# Shaping a nanobody against MoaE

The target is the archaeal molybdenum cofactor biosynthesis protein MoaE.

Target sequence: MRVSSPQTVPTGRRRGCRCDGSRRRQPAAVLEGFRRVARIEARVGEPAFVARVTVRVEEDALDPSALRELLDSSGCGSIVSFVGLTRGQEDGVAVEHLEFDAWEQQLPSVLQDIAIRAVERFDVSSVVMAHRTGVVKPAEPIVCIHVGSPHRAEGFEACSWLISELKSQAPLWKKEVLASGEVWKSGLG

Starting nanobody, numbered sequentially along the chain: QLQLVESGGGLVQAGGSMRLSCAASGSIGNYPMGWHRQAPGKQRELVAAIGVGKTMYDDSVKGRFTISRDNTKNTVYLQMNSLKVEDTAVYYCARIEGGSIQNPDYWGQGTQVTVSS

Modelled complex:
């Protein structure tokens, strides 16, 4: 499982899959092996608290515990987490797997924008958010969110808001693959 | 075999509006549909997509373009407002079935949109 410390916003703008010169608007999460990190840092003597945001987009299985290790919990009195799973049945019909199709160029930056807005809106300290793409088998994690905050109330509010914004804003669609065929569904259920 | 036919393209002045239509020869059902565009000398890029209950837009067109569908007419639309010269391209309608948003299974022939300054 990959783990990284927060660091400076990647340089400039790039096209393709690397964060190498592209305009700010994008730091983006990893798709097909790349990731994005956004960081706000306070210095000694400054009044600001540093908020940290880490987003991941993974084709491989998520590890919620390893993702939790990416969360900067310094100064936090609360960590609120959400792990969304695939169920093995829908209305009594067996689901062989799910497929999450993504707008690859936009997904990481959308997730990052959502996470940054949660920090600003709820005054939480740090957010880790990861989403699977591609094939997801029953009972595997689809999405994982960790929120670090000084107190629990803003942590719960932010986590709930993040889930809602993810479902409405993320450029993802879900396809359910059944023994009998394939059905496209509205996003994250 | 499904056929997609775009119409509604043409010449328009910057700041103007235009509506593209994509008529399918069969049911478009709940399949995700998309509009792509290809400017001269550039690669084809996804502009907008519509699936079950969700629409998605490229950042360059968000707030100006609206994708919609009418399943009773098997038609997908792209309303383009506040057009800019950089929107000049051939616009292609696409349907996703077993492929992906980035690599759809079916394509139309395309319709030219030219925005003059």
């Amino acid at each position: 499982m990959r783990v990284s410390s927060p660091q400076t916003v990647p340089t400039g703008r790039r096209r393709g899959c690397r964060c190498d010169g592209s305009r700010r608007r994008q730091p983006a999460a990893v798709l097909e092996g790349f990731r994005r990190v956004a960081r706000i840092e306070a210095r000694v003597g400054e009044p600001a608290f540093v908020a940290r945001v880490t987003v991941r987009v993974e084709e491989d299985a998520l590890d919620p515990s390893a993702l939790r290790e990416l969360l900067d919990s310094s100064g936090c009195g609360s960590i609120v987490s959400f792990v969304g799973l695939t169920r093995g049945q829908e209305d009594g019909v067996a689901v062989e797997h799910l497929e999450f199709d993504a707008w690859e160029q936009q997904l990481p930056s959308v997730l990052q924008d959502i996470a940054i807005r949660a920090v600003e809106r709820f005054d939480v300290s740090s957010v880790v958010m990861a989403h699977r793409t591609g094939v997801v088998k029953p009972a595997e994690p689809i999405v994982c969110i960790h929120v670090g905050s000084p107190h629990r109330a803003e942590g719960f509010e932010a986590c709930s808001w993040l889930i809602s914004e993810l479902k409405s804003q993320a450029p993802l669609w879900k396809k359910e693959v059944l023994a009998s065929g394939e059905v496209w569904k509205s996003g994250l259920g | 075999q499904l056929q997609l036919v775009e119409s509604g393209g043409g010449l328009v002045q910057a700041g103007g509006s235009m509506r593209l239509s994509c008529a399918a020869s069969g049911s478009i059902g709940n399949y995700p549909m998309g509009w792509h565009r290809q400017a001269p000398g550039k690669q084809r890029e996804l502009v907008a997509a519509i699936g079950v209950g969700k629409t998605m837009y490229d950042d360059s067109v968000k707030g100006r373009f609206t994708i919609s569908r009418d399943n009773t007419k098997n038609t997908v639309y792209l309303q383009m407002n506040s057009l800019k010269v950089e929107d000049t391209a051939v616009y292609y309608c696409a349907r996703i079935e077993g492929g992906s948003i980035q690599n759809p299974d079916y394509w139309g022939q395309g319709t030219q949109v030219t925005v003059s300054s």

Nothing here has been assayed: all structures and effects on binding are a model's predictions.

## The CDR3 and CDR1 loops

Trial 1 takes the starting nanobody as the template, the best design so far, and makes the replacement G98P in CDR3, where glycine grazes target K175. By the model, the variant is less likely to bind. It has no reliable pose, perhaps because proline restricts the backbone shapes the loop can adopt.

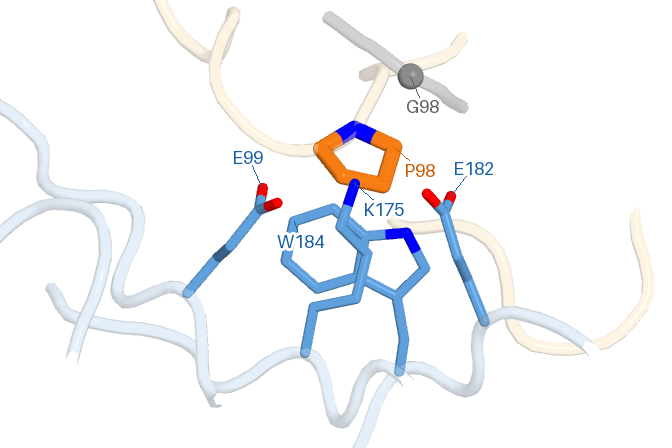
G98P overlaid on the template's pose near target K175 and W184, with the old side chain gray, the new one orange and target residues blue. Each close-up shows one of several predicted models, with close polar atoms joined by dashes; some don't hold up in repeat predictions, and the text doesn't count them.

Trial 2 tests Q102T at a CDR3 glutamine that rests against target W103 and hydrogen-bonds to target Q105. The predicted chance of binding is about the same, and the template stays. Threonine only brushes W103, so glutamine's longer reach and hydrogen bond appear dispensable here.

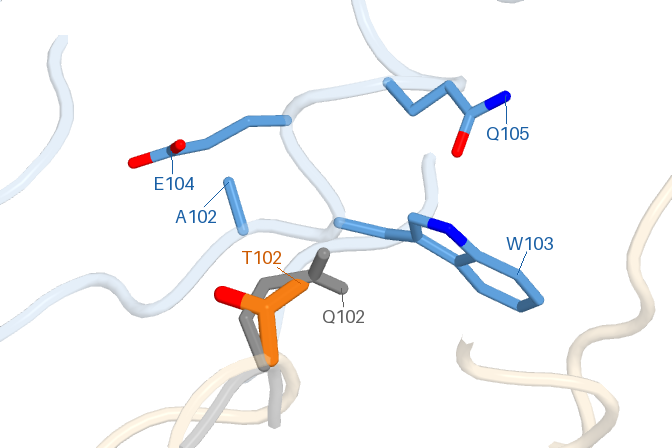
Q102T beside target W103 and Q105.

Trial 3 makes P32G in CDR1, where proline lies against target W173 and W184. The model finds binding far less likely and cannot settle on a pose. Glycine probably removes both a nonpolar surface suited to tryptophan rings and a restraint on the loop.

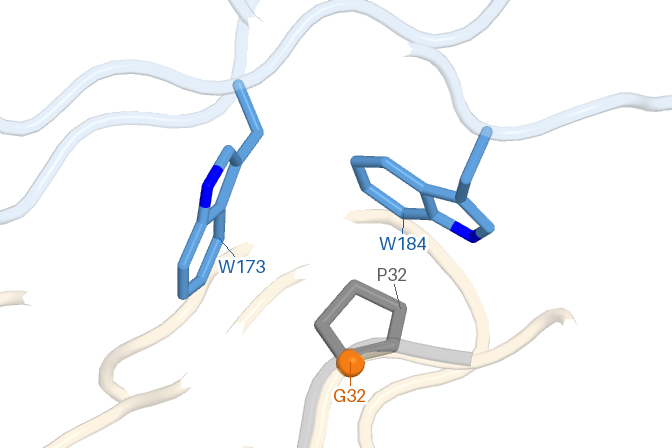
P32G overlaid on the template's pose beside target W173 and W184.

Trial 4 introduces S100N in CDR3, where serine lightly touches target D101. This variant is far less likely to bind, by the model, and lacks a dependable pose. So faint a contact does not explain the drop, though the loop may need a small residue here.

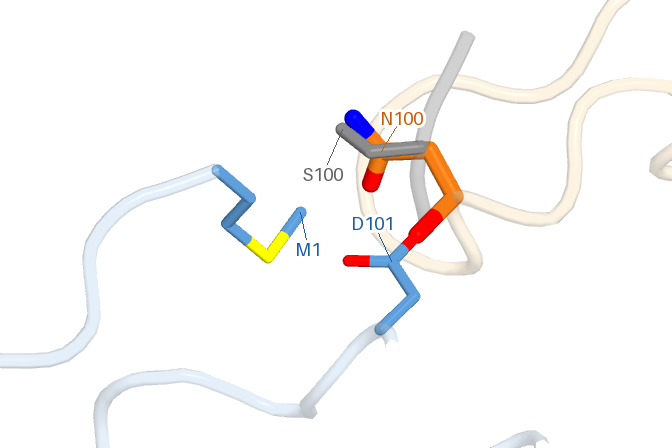
S100N with target M1 and D101.

## CDR2 and its neighboring loops

Trial 5 combines D58I and S100E. In CDR2, D58 leans on target W103 and hydrogen-bonds to target Q106, while binder S100 grazes target D101. Binding becomes far less likely in the prediction, with no clear pose. Glutamate could repel D101, but neutral asparagine also fares badly at position 100, and the share of D58I is unknown.

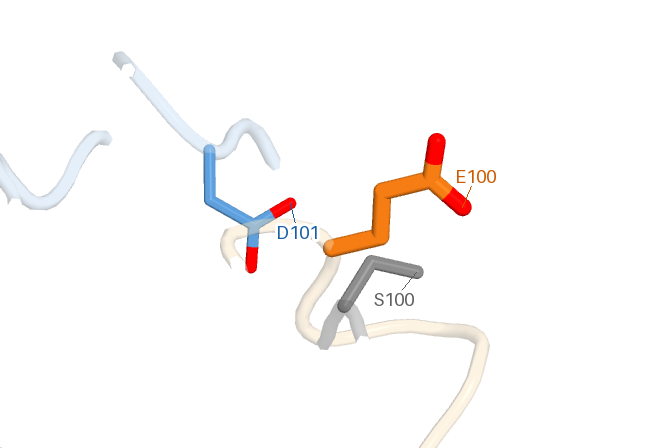
S100E overlaid on the template's pose near target D101.

Trial 6 pairs A49L with M56L in CDR2. The alanine meets target W173, and the methionine spreads across target W103, P171, L172 and W173. The model rates the pair less likely to bind and cannot place it reliably. Leucine might crowd the alanine's site or fit less well than flexible methionine; the trial cannot separate these effects.

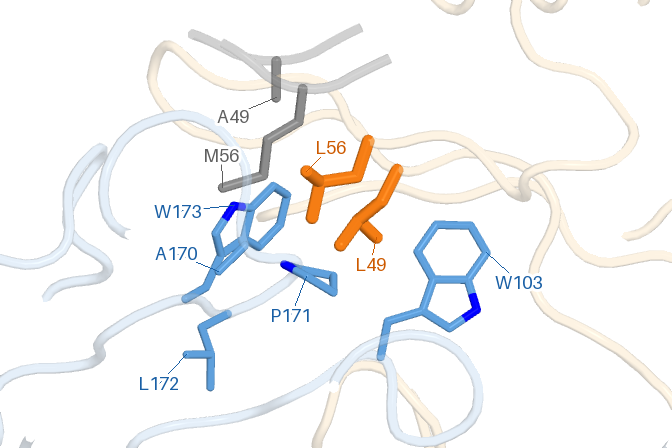
A49L and M56L among target W103, P171, L172 and W173.

Trial 7 brings together P32G, Y57N and S100D. The proline sits against target W173 and W184, the CDR2 tyrosine skims target W103 and Q106, and the serine skims target D101. By the model, binding is far less likely. No firm pose emerges, and since P32G alone does comparable harm, little can be learned about the other replacements.

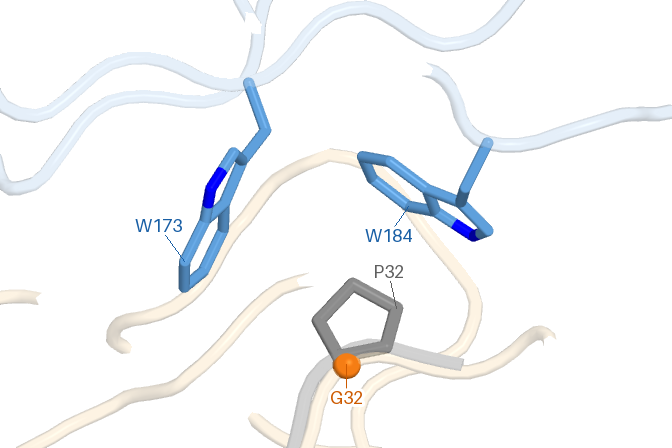
P32G overlaid on the template's pose, with target W173 and W184.

Trial 8 makes M56Y, D58M and G98V. It alters the methionine covering target W103 and P171 to W173, the aspartate contacting target W103 and Q106, and the glycine near target K175. The variant is predicted to be less likely to bind, and its pose is uncertain. A bulky tyrosine or a branched valine could disturb the fit, but no replacement is isolated.

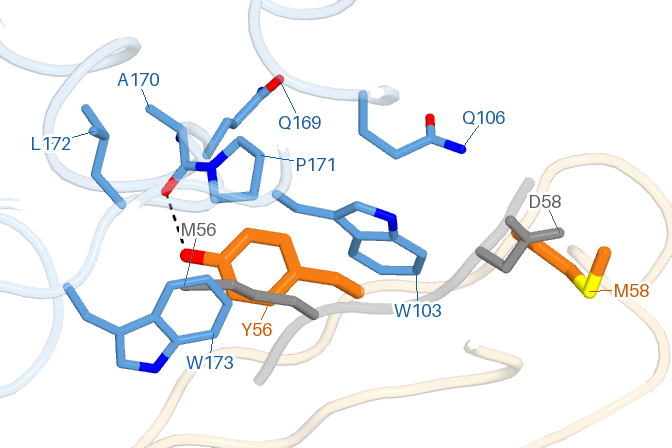
M56Y and D58M near target W103, Q106, P171 and W173.

Trial 9 tries Y57L, where tyrosine makes only glancing contact with target W103 and Q106. The model sees binding as about equally likely, so the replacement is not kept. L57 hydrogen-bonds to Q106 through its backbone, which suggests that this position can work without an aromatic ring.

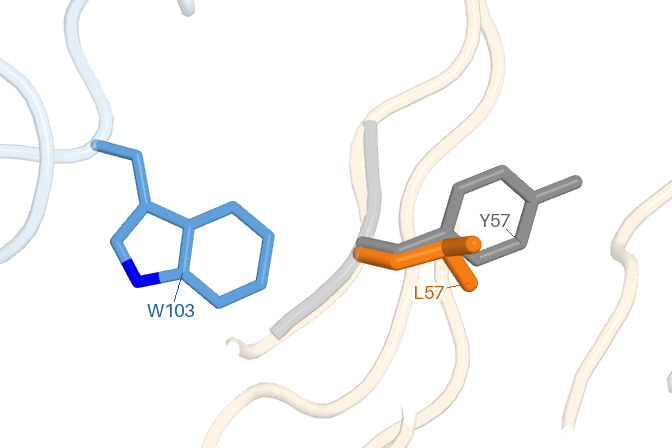
Y57L beside target W103.

Trial 10 applies D58S to the aspartate that lies on target W103 and bonds to target Q106. The modelled likelihood of binding is essentially unchanged, and the starting design remains the template. Serine keeps the W103 contact without the hydrogen bond, so that bond seems to contribute little.

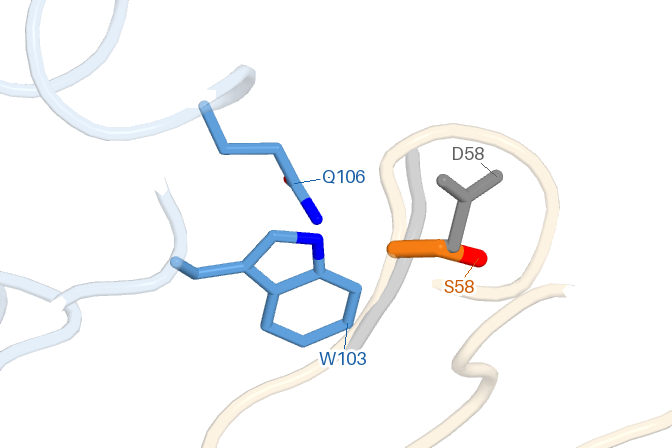
D58S with target W103 and Q106.

## The loops facing target D101, K175 and W184

Trial 11 joins Y31F in CDR1 with G98P. The tyrosine brushes target W184, and the glycine brushes target K175. The pair is less likely to bind, by the model, and yields no trustworthy pose. This resembles G98P alone, leaving the value of the tyrosine's hydroxyl unresolved.

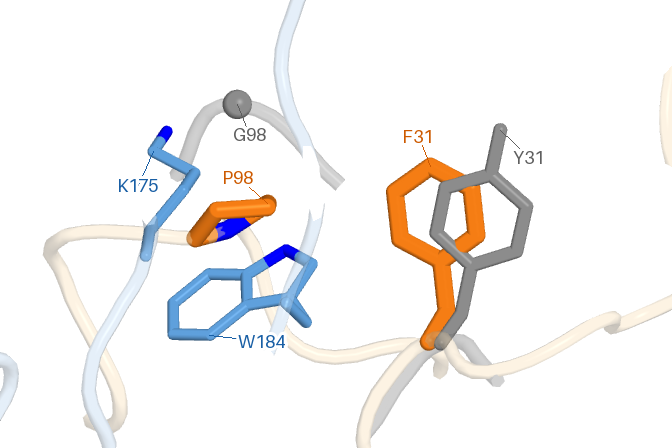
Y31F and G98P overlaid on the template's pose near target K175 and W184.

Trial 12 makes G98R at the same glycine beside target K175. The model judges this design more likely to bind, and it becomes the template. Arginine still only grazes K175, and binder D58 loses its hydrogen bond to target Q106. These contacts do not explain the gain, but position 98 evidently has room for a long side chain.

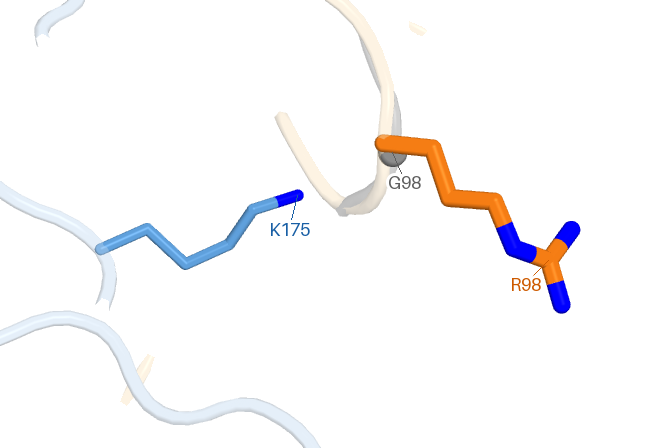
G98R next to target K175.

Trial 13 adds G99L, at a CDR3 glycine with no lasting target contact. Compared with the new template, predicted binding is far less likely. No convincing pose is found. Glycine may permit a tight turn that leucine cannot, so a residue can matter without steadily touching the target.

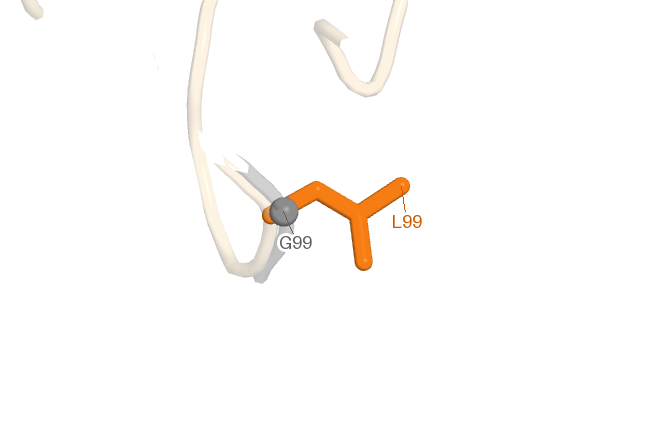
G99L, with no target residue close enough to draw.

Trial 14 combines N30D in CDR1 with I96S and R98G in CDR3. The outgoing residues make only light contacts: asparagine with target W184, isoleucine with target D101 and W184, and arginine with target K175. By the model, the result is more likely to bind, and all three replacements enter the template, restoring glycine at 98.

S96 now hydrogen-bonds to target D101, D30 still skims W184, and G98 brushes target E99, D101 and W184. Elsewhere, binder Y31 settles against target W184, binder K54 settles against target W173, and the backbone of binder S100 bonds to D101. A small hydroxyl plausibly suits that acidic residue better than isoleucine's hydrocarbon does, although the gain belongs to the combination.

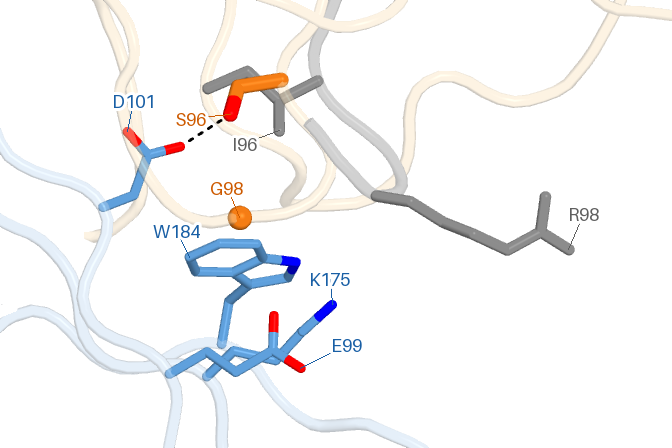
I96S and R98G near target E99, D101, K175 and W184.

Trial 15 makes E97R and I101V in CDR3. The glutamate's backbone hydrogen-bonds to target K175, while the isoleucine bonds through its backbone to target D101 and rests on target W103. Binding is more likely according to the model, and both replacements pass into the template.

R97 only grazes K175, but V101 nestles against target W103 and W173 and forms a main-chain hydrogen bond with the backbone of target A102. Binder Y31 gains a hydrogen bond to target E182, and the backbone of binder K54 gains one to W173, while binder S100 loses its backbone bond to D101. The shorter valine may let the loop sit closer, and arginine may suit the nearby acidic residues; neither is tested alone.

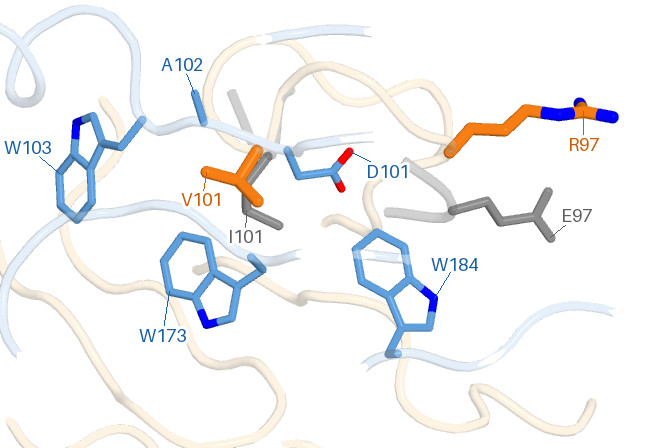
I101V and E97R with target D101, A102, W103, W173 and W184.

Trial 16 tests Y31W, S100H and V101I. The tyrosine bonds to target E182 and lies on target W184, the serine now bonds to target E104, and the valine contacts target A102, W103 and W173. The model finds this variant far less likely to bind, so the template stands.

W31 keeps the W184 contact but lacks the E182 bond, and H100 merely brushes target D101 and E104. I101 keeps W103, loses W173 and trades the A102 bond for one to D101. Backbone bonds from binder K54 to W173 and from binder G99 to D101 also disappear. Each new side chain is larger, so together they may disrupt a close fit.

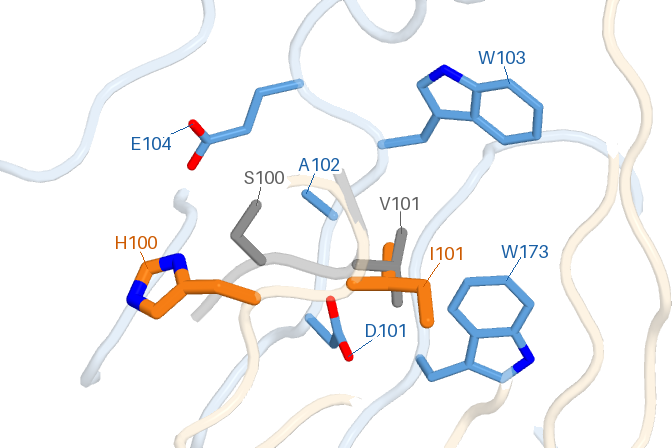
V101I and S100H near target D101, A102, W103, E104 and W173.

## The whole interface

The best design comes from trial 15 and carries N30D, I96S, E97R and I101V. By the model, it is far more likely to bind than the starting nanobody, and its interface is predicted with confidence.

Final sequence: QLQLVESGGGLVQAGGSMRLSCAASGSIGDYPMGWHRQAPGKQRELVAAIGVGKTMYDDSVKGRFTISRDNTKNTVYLQMNSLKVEDTAVYYCARSRGGSVQNPDYWGQGTQVTVSS

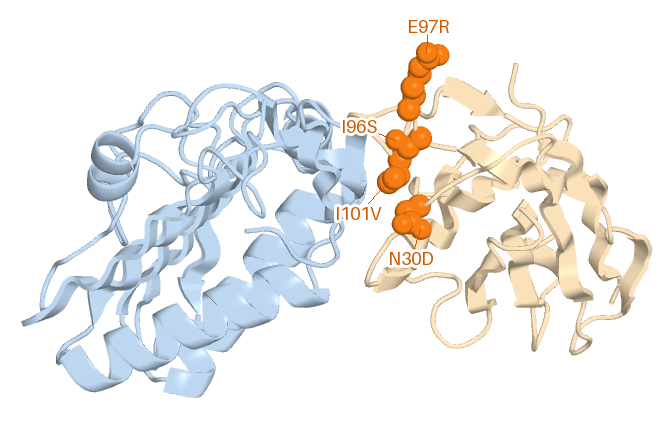
The final complex, with the target pale blue, the binder pale orange and side chains that differ from the start as orange spheres.

The predictions favor a binder that covers target W103, W173 and W184 with closely fitting, mostly nonpolar side chains. Binder P32, L46, A49, V52, M56 and V101 provide that surface, with the clearest evidence for proline at 32. Around it, they favor hydroxyl groups facing acids: binder Y31, S96 and S100 meet target E182, D101 and E104, respectively. Binder K54 and V101 add hydrogen bonds to the target's backbone.

Binder positions 57, 58 and 102 tolerate the smaller residues tried singly. The predictions disfavor glycine at 32, proline at 98, leucine at 99, paired leucines at 49 and 56, and every tested design that enlarges serine 100.